The target is S-adenosylmethionine decarboxylase proenzyme from Burkholderia.

Target sequence: METSATHLLCELSDCDESLLADYSYVKKACEMAALDGGASIIVSNGHKFSPQGVSVLLFLAESHLSIHTWPEHKYAAVDVYMCGAAASPHRAIDRLVELLGAKRVNIREFIRGRQQGAEYLSVERLHDGSSSRERLENHV

Starting nanobody, numbered sequentially along the chain: EVQLVESGGGLVQAGESLRLSCAASGSIASAPLVGWYRQPPGKQREGVAAIAAGDFLWYAESVKGRFAISKANAKNTVYLQMNSLRPEDTAVYYCKVNKGVTDYWGQGTQVTVSS

The predicted pose of the binder on its target:
């Protein structure tokens, strides 16, 4: 099996505040997004913070998906790491954008497990399909 | 650009029902989020119910089992069926449609529930 996998770090902005604050909704949205991305869920768990905010972590057969929400800032930080030819982390993020009502998404993409320097891609996507792309190349 | 007009509000007694309608001037079939929000007297606006990603439903805990959101894409209309109304449901009710990078809001319709 190849060790190569895609890791997305995503900033979801101007989301719906009420949805981001609801633990059961956010957890279910993450589960639906992972399934749409072609992943198999092993464990789904999370925590609701006081006074507000939700964290969810999915342990996937294909690695993981995590989210942290700041409803008061209409913001969510999402981390998707998926391997396997059938998995699509971008499709999972697209689903989360829709389910959380995000107006803007900023994605940094890393290709990991190639045993060479990482390759980074930074993309700002508007909800209407507009985007800009910037590639950043890092060597370790 | 989408214009939204709410209707169906009014004065009712506790335990009664109302159905709110929100007519949109354009298509809502592809809107990622449509929903109902309310502003109680002297409080901030709060979410009531939403349809996300075409058909994924959300309800605030205070209205689960009593309210039902729906939409008719052919009529570009969003509905809120409100059953078993309580005095604490008194608020101005707004519909919202998220389309592109913009949230469109209606003008609101008053719902008053007397005990």
């Amino acid at each position: 099996m190849e060790t190569s996998a895609t890791h997305l770090l995503c900033e979801l902005s101007d989301c719906d505040e009420s949805l981001l604050a609801d633990y059961s909704y956010v957890k279910k949205a993450c589960e639906m997004a992972a399934l749409d991305g072609g992943a198999s869920i092993i464990v789904s768990n999370g925590h609701k913070f006081s006074p507000q905010g939700v964290s969810v972590l999915l342990f996937l057969a294909e690695s993981h998906l995590s989210i942290h929400t700041w409803p008061e800032h209409k913001y969510a930080a999402v981390d998707v790491y998926m391997c396997g030819a059938a998995a699509s982390p971008h499709r999972a993020i697209d689903r989360l954008v829709e389910l959380l009502g995000a107006k803007r998404v900023n994605i940094r993409e890393f290709i990991r497990g190639r045993q060479q320097g990482a390759e980074y891609l930074s993309v700002e996507r508007l909800h209407d399909g507009s985007s800009s792309r910037e590639r950043l190349e890092n060597h370790v | 650009e989408v214009q939204l007009v709410e209707s169906g509000g009014g004065l009712v007694q506790a335990g009664e029902s109302l159905r709110l309608s929100c007519a949109a001037s354009g298509s809502i079939a592809s809107a990622p989020l449509v929903g109902w929000y309310r502003q109680p007297p002297g409080k901030q606006r709060e979410g009531v119910a939403a349809i996300a990603a075409g058909d994924f439903l959300w309800y605030a805990e205070s209205v689960k089992g009593r309210f039902a959101i729906s939409k008719a894409n052919a009529k570009n209309t969003v509905y809120l069926q409100m059953n078993s109304l309580r005095p604490e449901d008194t608020a101005v009710y707004y519909c919202k449609v998220n389309k592109g990078v913009t949230d469109y809001w209606g003008q609101g319709t008053q719902v008053t529930v007397s005990s």

All structures and effects on binding described here come from computational prediction, not from measurement.

The first step is Trp58Tyr in the binder's CDR2, where the tryptophan lies against target Ser18, Leu19 and Tyr25 and hydrogen bonds to Asp22. Per the model, the edit probably lowers affinity sharply, and it is dropped. The variant cannot be placed reliably on the target; in this background, the smaller ring may cover too little of that mostly helical patch.

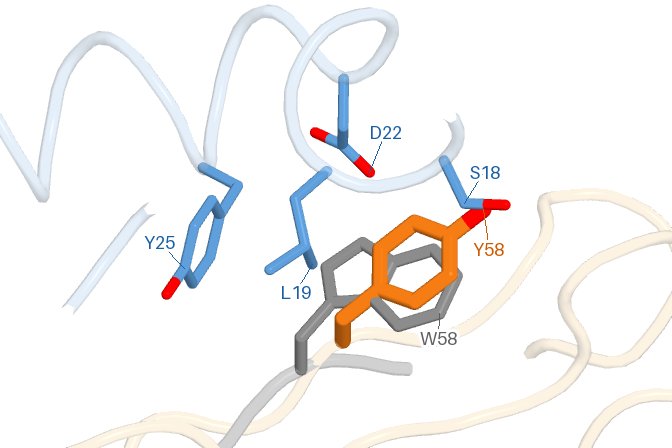
Trp58Tyr, with the old side chain in gray, the new one in orange, and target Ser18, Leu19, Asp22 and Tyr25 in blue. Dashes in these pictures mark polar contacts in a single prediction; the text goes by what most predictions agree on, which may be fewer bonds.

Thr102Ser changes a CDR3 residue that only grazes target Lys103. Predicted binding holds about level, so the starting design stays. Serine makes the same marginal contact, suggesting that the threonine methyl group contributes little.

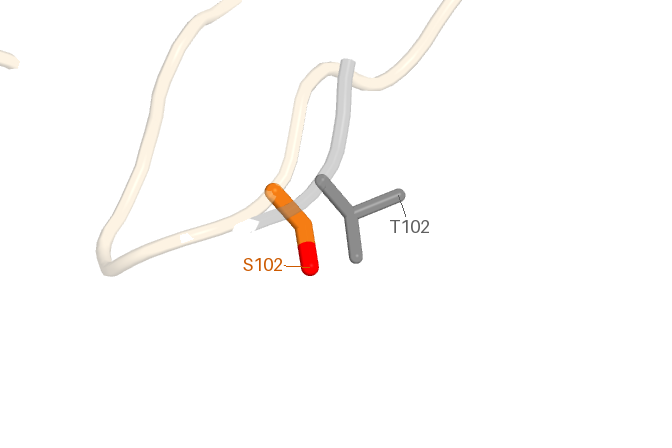
Thr102Ser, with no target residue near enough to be drawn.

Ala52Ser/Phe56Met alters two CDR2 residues: the alanine rests on target Leu99, and the phenylalanine on Tyr25, Lys28 and Leu99. With both edits in place, the modelled binder falls far short of the starting design. No dependable binding geometry emerges. A hydroxyl beside a leucine or the loss of a flat ring could each disturb nonpolar packing, but the effects are not separated.

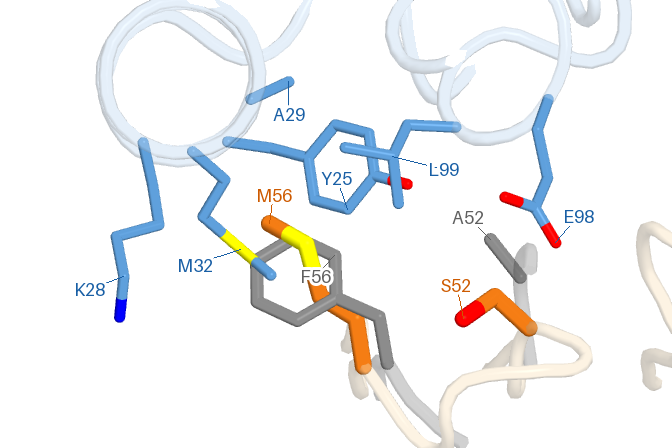
Ala52Ser/Phe56Met near target Tyr25, Lys28, Met32 and Leu99.

Ala52Val/Trp58Tyr enlarges the binder residue facing target Leu99 and again replaces the tryptophan over Ser18, Leu19 and Tyr25. The pair is expected to improve binding and becomes the best design so far. Val52 reaches target Leu19 as well as Leu99, while Tyr58 lies against Ser18, Leu19, Asp22 and Tyr25 without the earlier hydrogen bond. Binder Asp103 loses its packing against target Lys103 but keeps their salt bridge. Since Trp58Tyr alone fares badly, valine makes the difference, perhaps by filling space beside Leu19 in a way that complements the smaller ring.

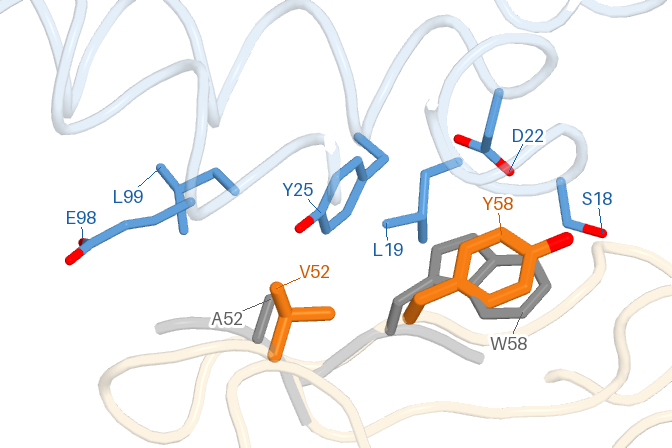
Ala52Val/Trp58Tyr near target Ser18, Leu19, Asp22, Tyr25 and Leu99.

Asn98Arg replaces a CDR3 residue that now only brushes target Lys103. As a result, computed affinity falls steeply, and asparagine stays. The new contacts are uncertain, but a long, positively charged side chain may be poorly accommodated beside the lysine.

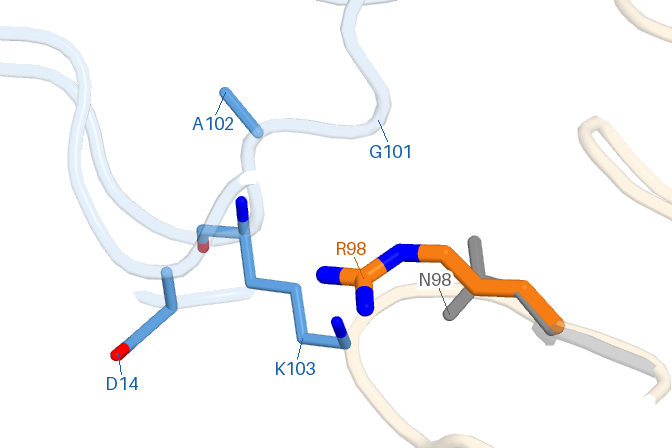
Asn98Arg, overlaid on the earlier design's pose, near target Asp14, Gly101, Ala102 and Lys103.

Phe56Leu/Lys96Asn changes both the CDR2 ring that contacts target Tyr25, Lys28, Met32 and Leu99 and the CDR3 lysine that forms a salt bridge with target Asp16. Against the best design so far, the variant is predicted to bind much more weakly and is set aside. Its placement is unresolved. Leucine offers less surface and asparagine has no charge, so either could be responsible.

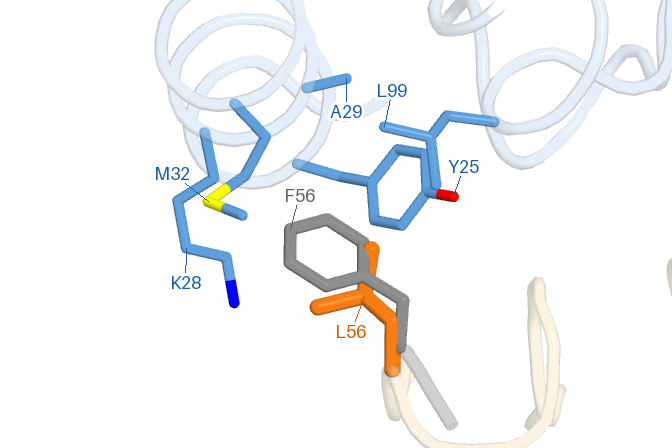
Phe56Leu, overlaid on the earlier design's pose, near target Tyr25, Lys28, Met32 and Leu99.

Val52Ile adds one carbon to the binder side chain touching target Leu19 and Leu99. According to the model, affinity probably drops a great deal, so valine remains. Isoleucine keeps those neighbors and reaches target Tyr25, while binder Ala53 gains contact with target Glu98 and binder Tyr58 gains a hydrogen bond to target Asp22. These added contacts do not explain the result.

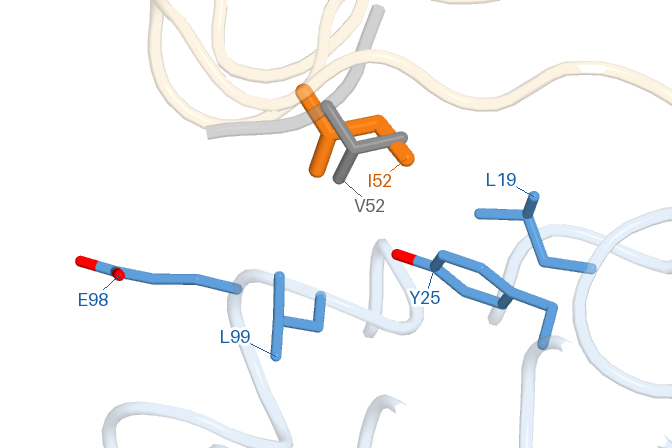
Val52Ile among target Leu19, Tyr25, Glu98 and Leu99.

Val52Ile/Asp103Met combines the same CDR2 edit with replacement of the CDR3 aspartate that pairs with target Lys103. The predicted consequence is much worse binding, and neither edit is kept. No reliable complex is obtained. Methionine cannot form the salt bridge, but isoleucine is already damaging alone, leaving the cost of Asp103Met unknown.

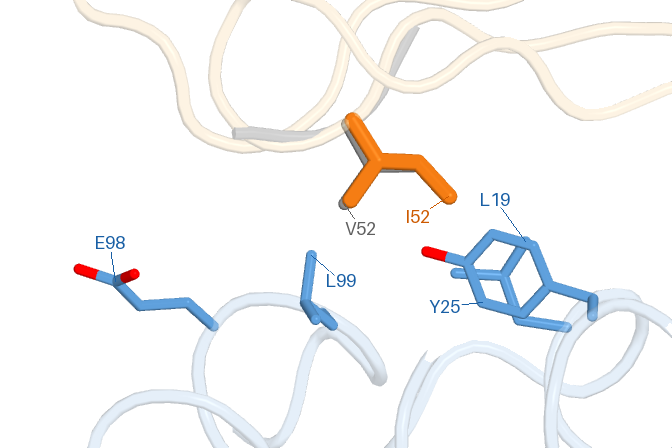
Val52Ile, overlaid on the earlier design's pose, among target Leu19, Tyr25, Glu98 and Leu99.

Ala53Tyr/Tyr58Thr enlarges a CDR2 residue at the fringe of target Arg95, Glu98 and Leu99 and shrinks the one covering Ser18, Leu19, Asp22 and Tyr25. With these edits, the binder appears in the model to trail the best design so far by a wide margin and has no settled position. Threonine may leave the patch uncovered, or the new tyrosine may crowd the neighboring target helix.

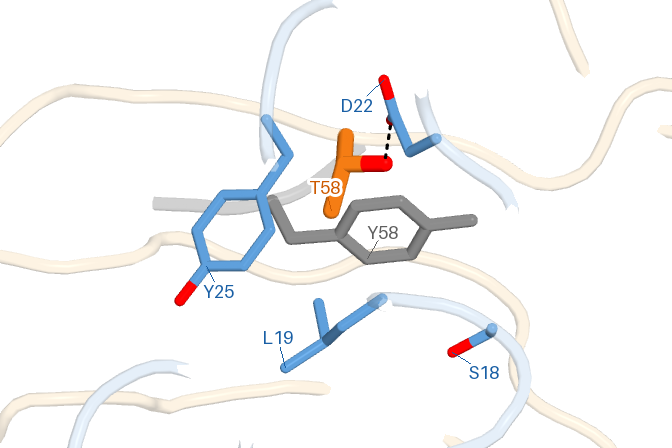
Tyr58Thr beside target Ser18, Leu19, Asp22 and Tyr25.

Phe56Tyr/Tyr58Met changes both CDR2 rings that meet target Tyr25. The combination is expected to weaken binding greatly and is discarded. Its contacts cannot be assigned with confidence. An added hydroxyl may suit the surroundings of target Met32 and Leu99 poorly, and flexible methionine may be a poor substitute for a ring, but neither edit is tested alone.

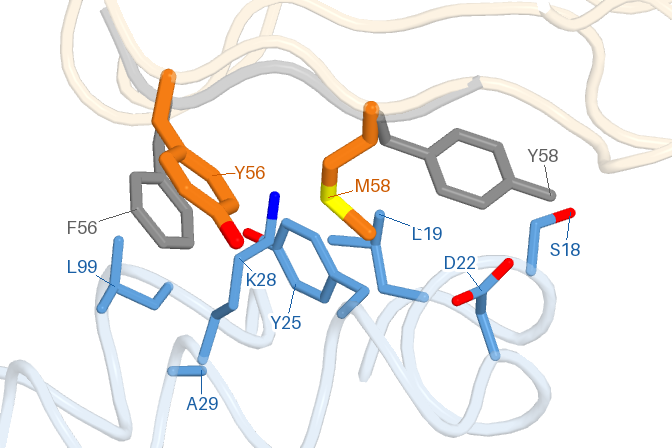
Phe56Tyr/Tyr58Met, overlaid on the earlier design's pose, near target Leu19, Asp22, Tyr25, Lys28 and Leu99.

Asn98Gln lengthens the CDR3 side chain that skims target Lys103. Predicted affinity increases as a result, and the edit joins Val52 and Tyr58 in the best design so far. Gln98 now sits against the lysine. The extra methylene plausibly supplies reach without the bulk and positive charge of arginine.

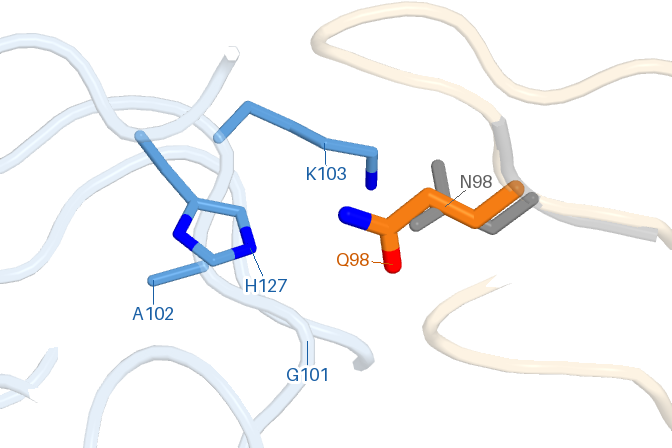
Asn98Gln near target Gly101, Ala102, Lys103 and His127.

Leu33Pro/Gly100Val replaces a CDR1 leucine resting on target Asp16 and a CDR3 glycine in glancing contact with target Lys103. Compared with the best design so far, the variant is computed to bind far more weakly and is not retained. Its arrangement on the target is unclear. Both edits restrict the backbone, so either might distort a binding loop.

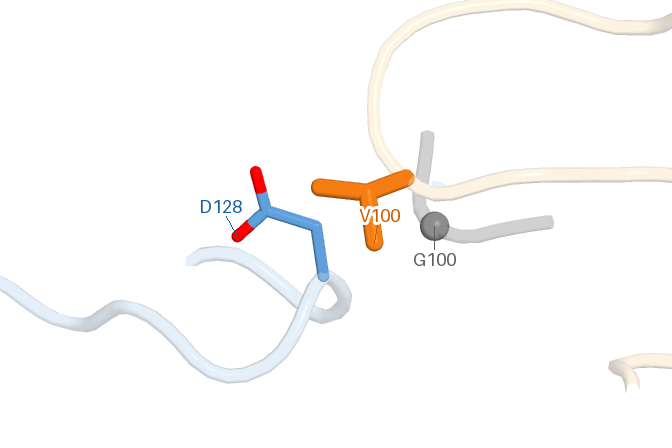
Gly100Val, overlaid on the earlier design's pose, near target Asp128.

Lys96Asn, now alone, changes the binder's salt-bridge partner for target Asp16. The model indicates a probable large loss of affinity, and lysine stays. Although no trustworthy geometry is available, the short, neutral amide presumably cannot replace the charge pair. This edit could also suffice to explain the Phe56Leu/Lys96Asn result, leaving Leu56 unjudged.

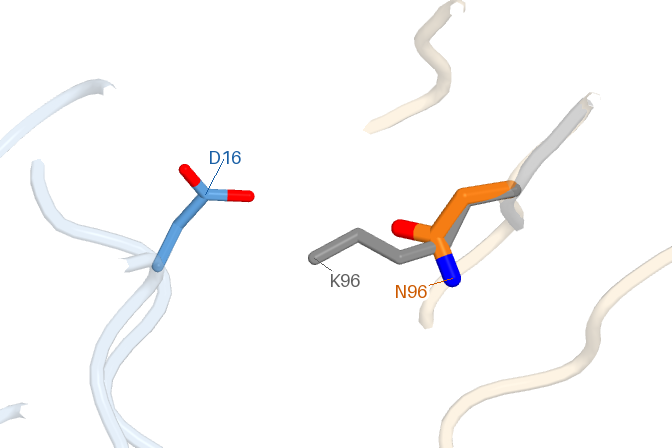
Lys96Asn, overlaid on the earlier design's pose, beside target Asp16.

Asp103Tyr puts an aromatic residue in place of the binder aspartate that bridges to target Lys103. Modelled binding worsens markedly, and the edit is dropped. The tyrosine's contacts are undetermined. Loss of the negative charge is a likely cause, though added bulk may contribute.

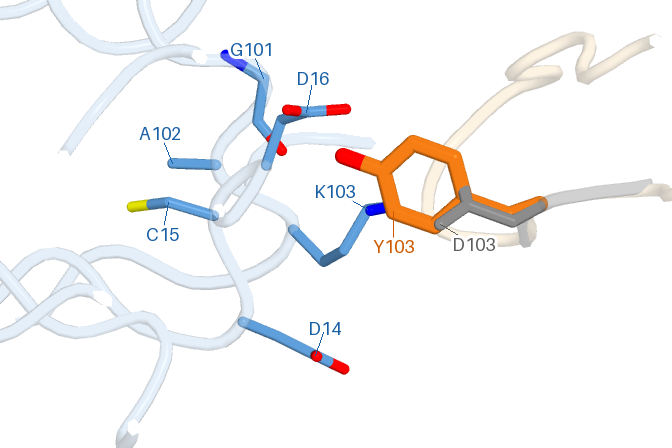
Asp103Tyr, overlaid on the earlier design's pose, near target Asp14, Cys15, Asp16 and Lys103.

Tyr58Gly/Thr102Ile removes the CDR2 side chain spanning target Ser18, Leu19, Asp22 and Tyr25 and alters the CDR3 threonine at the edge of target Lys103. So edited, the binder is predicted to perform far below the best design so far, with no well-defined complex. Losing the ring seems the likelier cause, given how little the threonine touches, but this step does not isolate it.

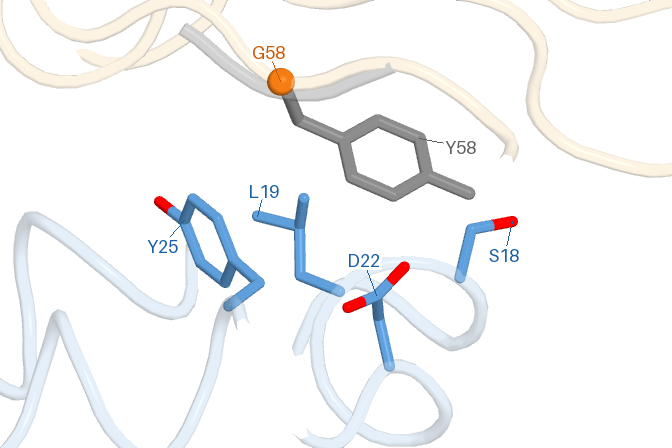
Tyr58Gly, overlaid on the earlier design's pose, beside target Ser18, Leu19, Asp22 and Tyr25.

Gly100Arg/Val101Arg changes adjacent CDR3 residues: the glycine scarcely meets target Lys103, while the valine contacts Lys103 and Asp128. The pair is expected to strengthen binding and is carried forward. Binder Arg100 has no consistent target contact, and Arg101 lies against Lys103 but no longer Asp128. Elsewhere, binder Gln98 gains contact with target Gly101, and binder Asp103 again nestles against target Lys103. Neither arginine forms a salt bridge with the target, so the benefit may come indirectly from how the loop sits, and neither can be credited alone.

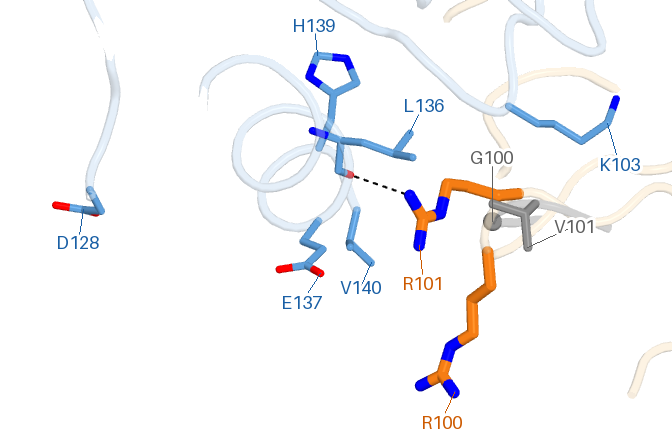
Gly100Arg/Val101Arg near target Lys103, Asp128, Leu136, Glu137 and Val140.

The best design overall carries Ala52Val/Trp58Tyr/Asn98Gln/Gly100Arg/Val101Arg. It is predicted to bind far better than the starting nanobody, and its interface is modelled with confidence.

Final sequence: EVQLVESGGGLVQAGESLRLSCAASGSIASAPLVGWYRQPPGKQREGVAAIVAGDFLYYAESVKGRFAISKANAKNTVYLQMNSLRPEDTAVYYCKVQKRRTDYWGQGTQVTVSS

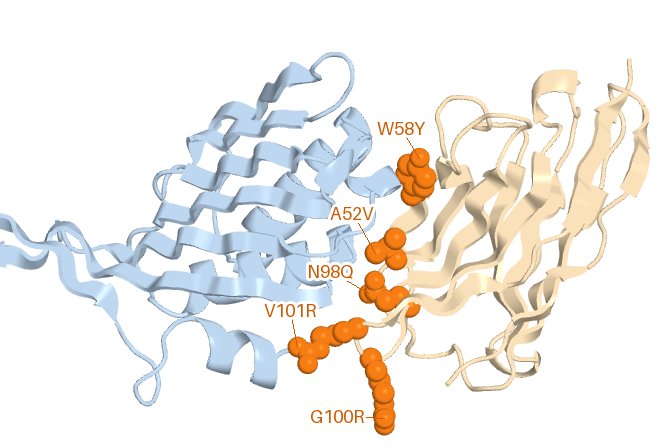
The whole final complex, with the target in pale blue, the binder in pale orange, and side chains that differ from the start as orange spheres.

The predictions favor a binder whose CDR2 fits closely against the target's helical surface around Leu19, Tyr25 and Leu99. The preferred combination is valine at binder position 52, phenylalanine at 56 and tyrosine at 58. Size and context both matter: isoleucine at 52 is disfavored despite its extra contacts, and Tyr58 fares well with Val52 but poorly with Ala52. Every variant lacking a ring at 56 or 58 does badly, although each also carries a second edit.

The predictions also favor keeping complementary charges in CDR3, with binder Lys96 facing target Asp16 and binder Asp103 facing target Lys103. Binder Leu33 and Tyr37 also contact target Asp16, the tyrosine with a hydrogen bond, and the backbone of binder Gly47 hydrogen bonds to target Ser18. Binder position 98 suits neutral glutamine, positions 100 and 101 benefit from arginines introduced together, and position 102 accepts serine or threonine. The changes to avoid are removing either salt bridge, placing arginine at 98, enlarging Val52 to isoleucine and, less certainly, giving up the CDR2 rings.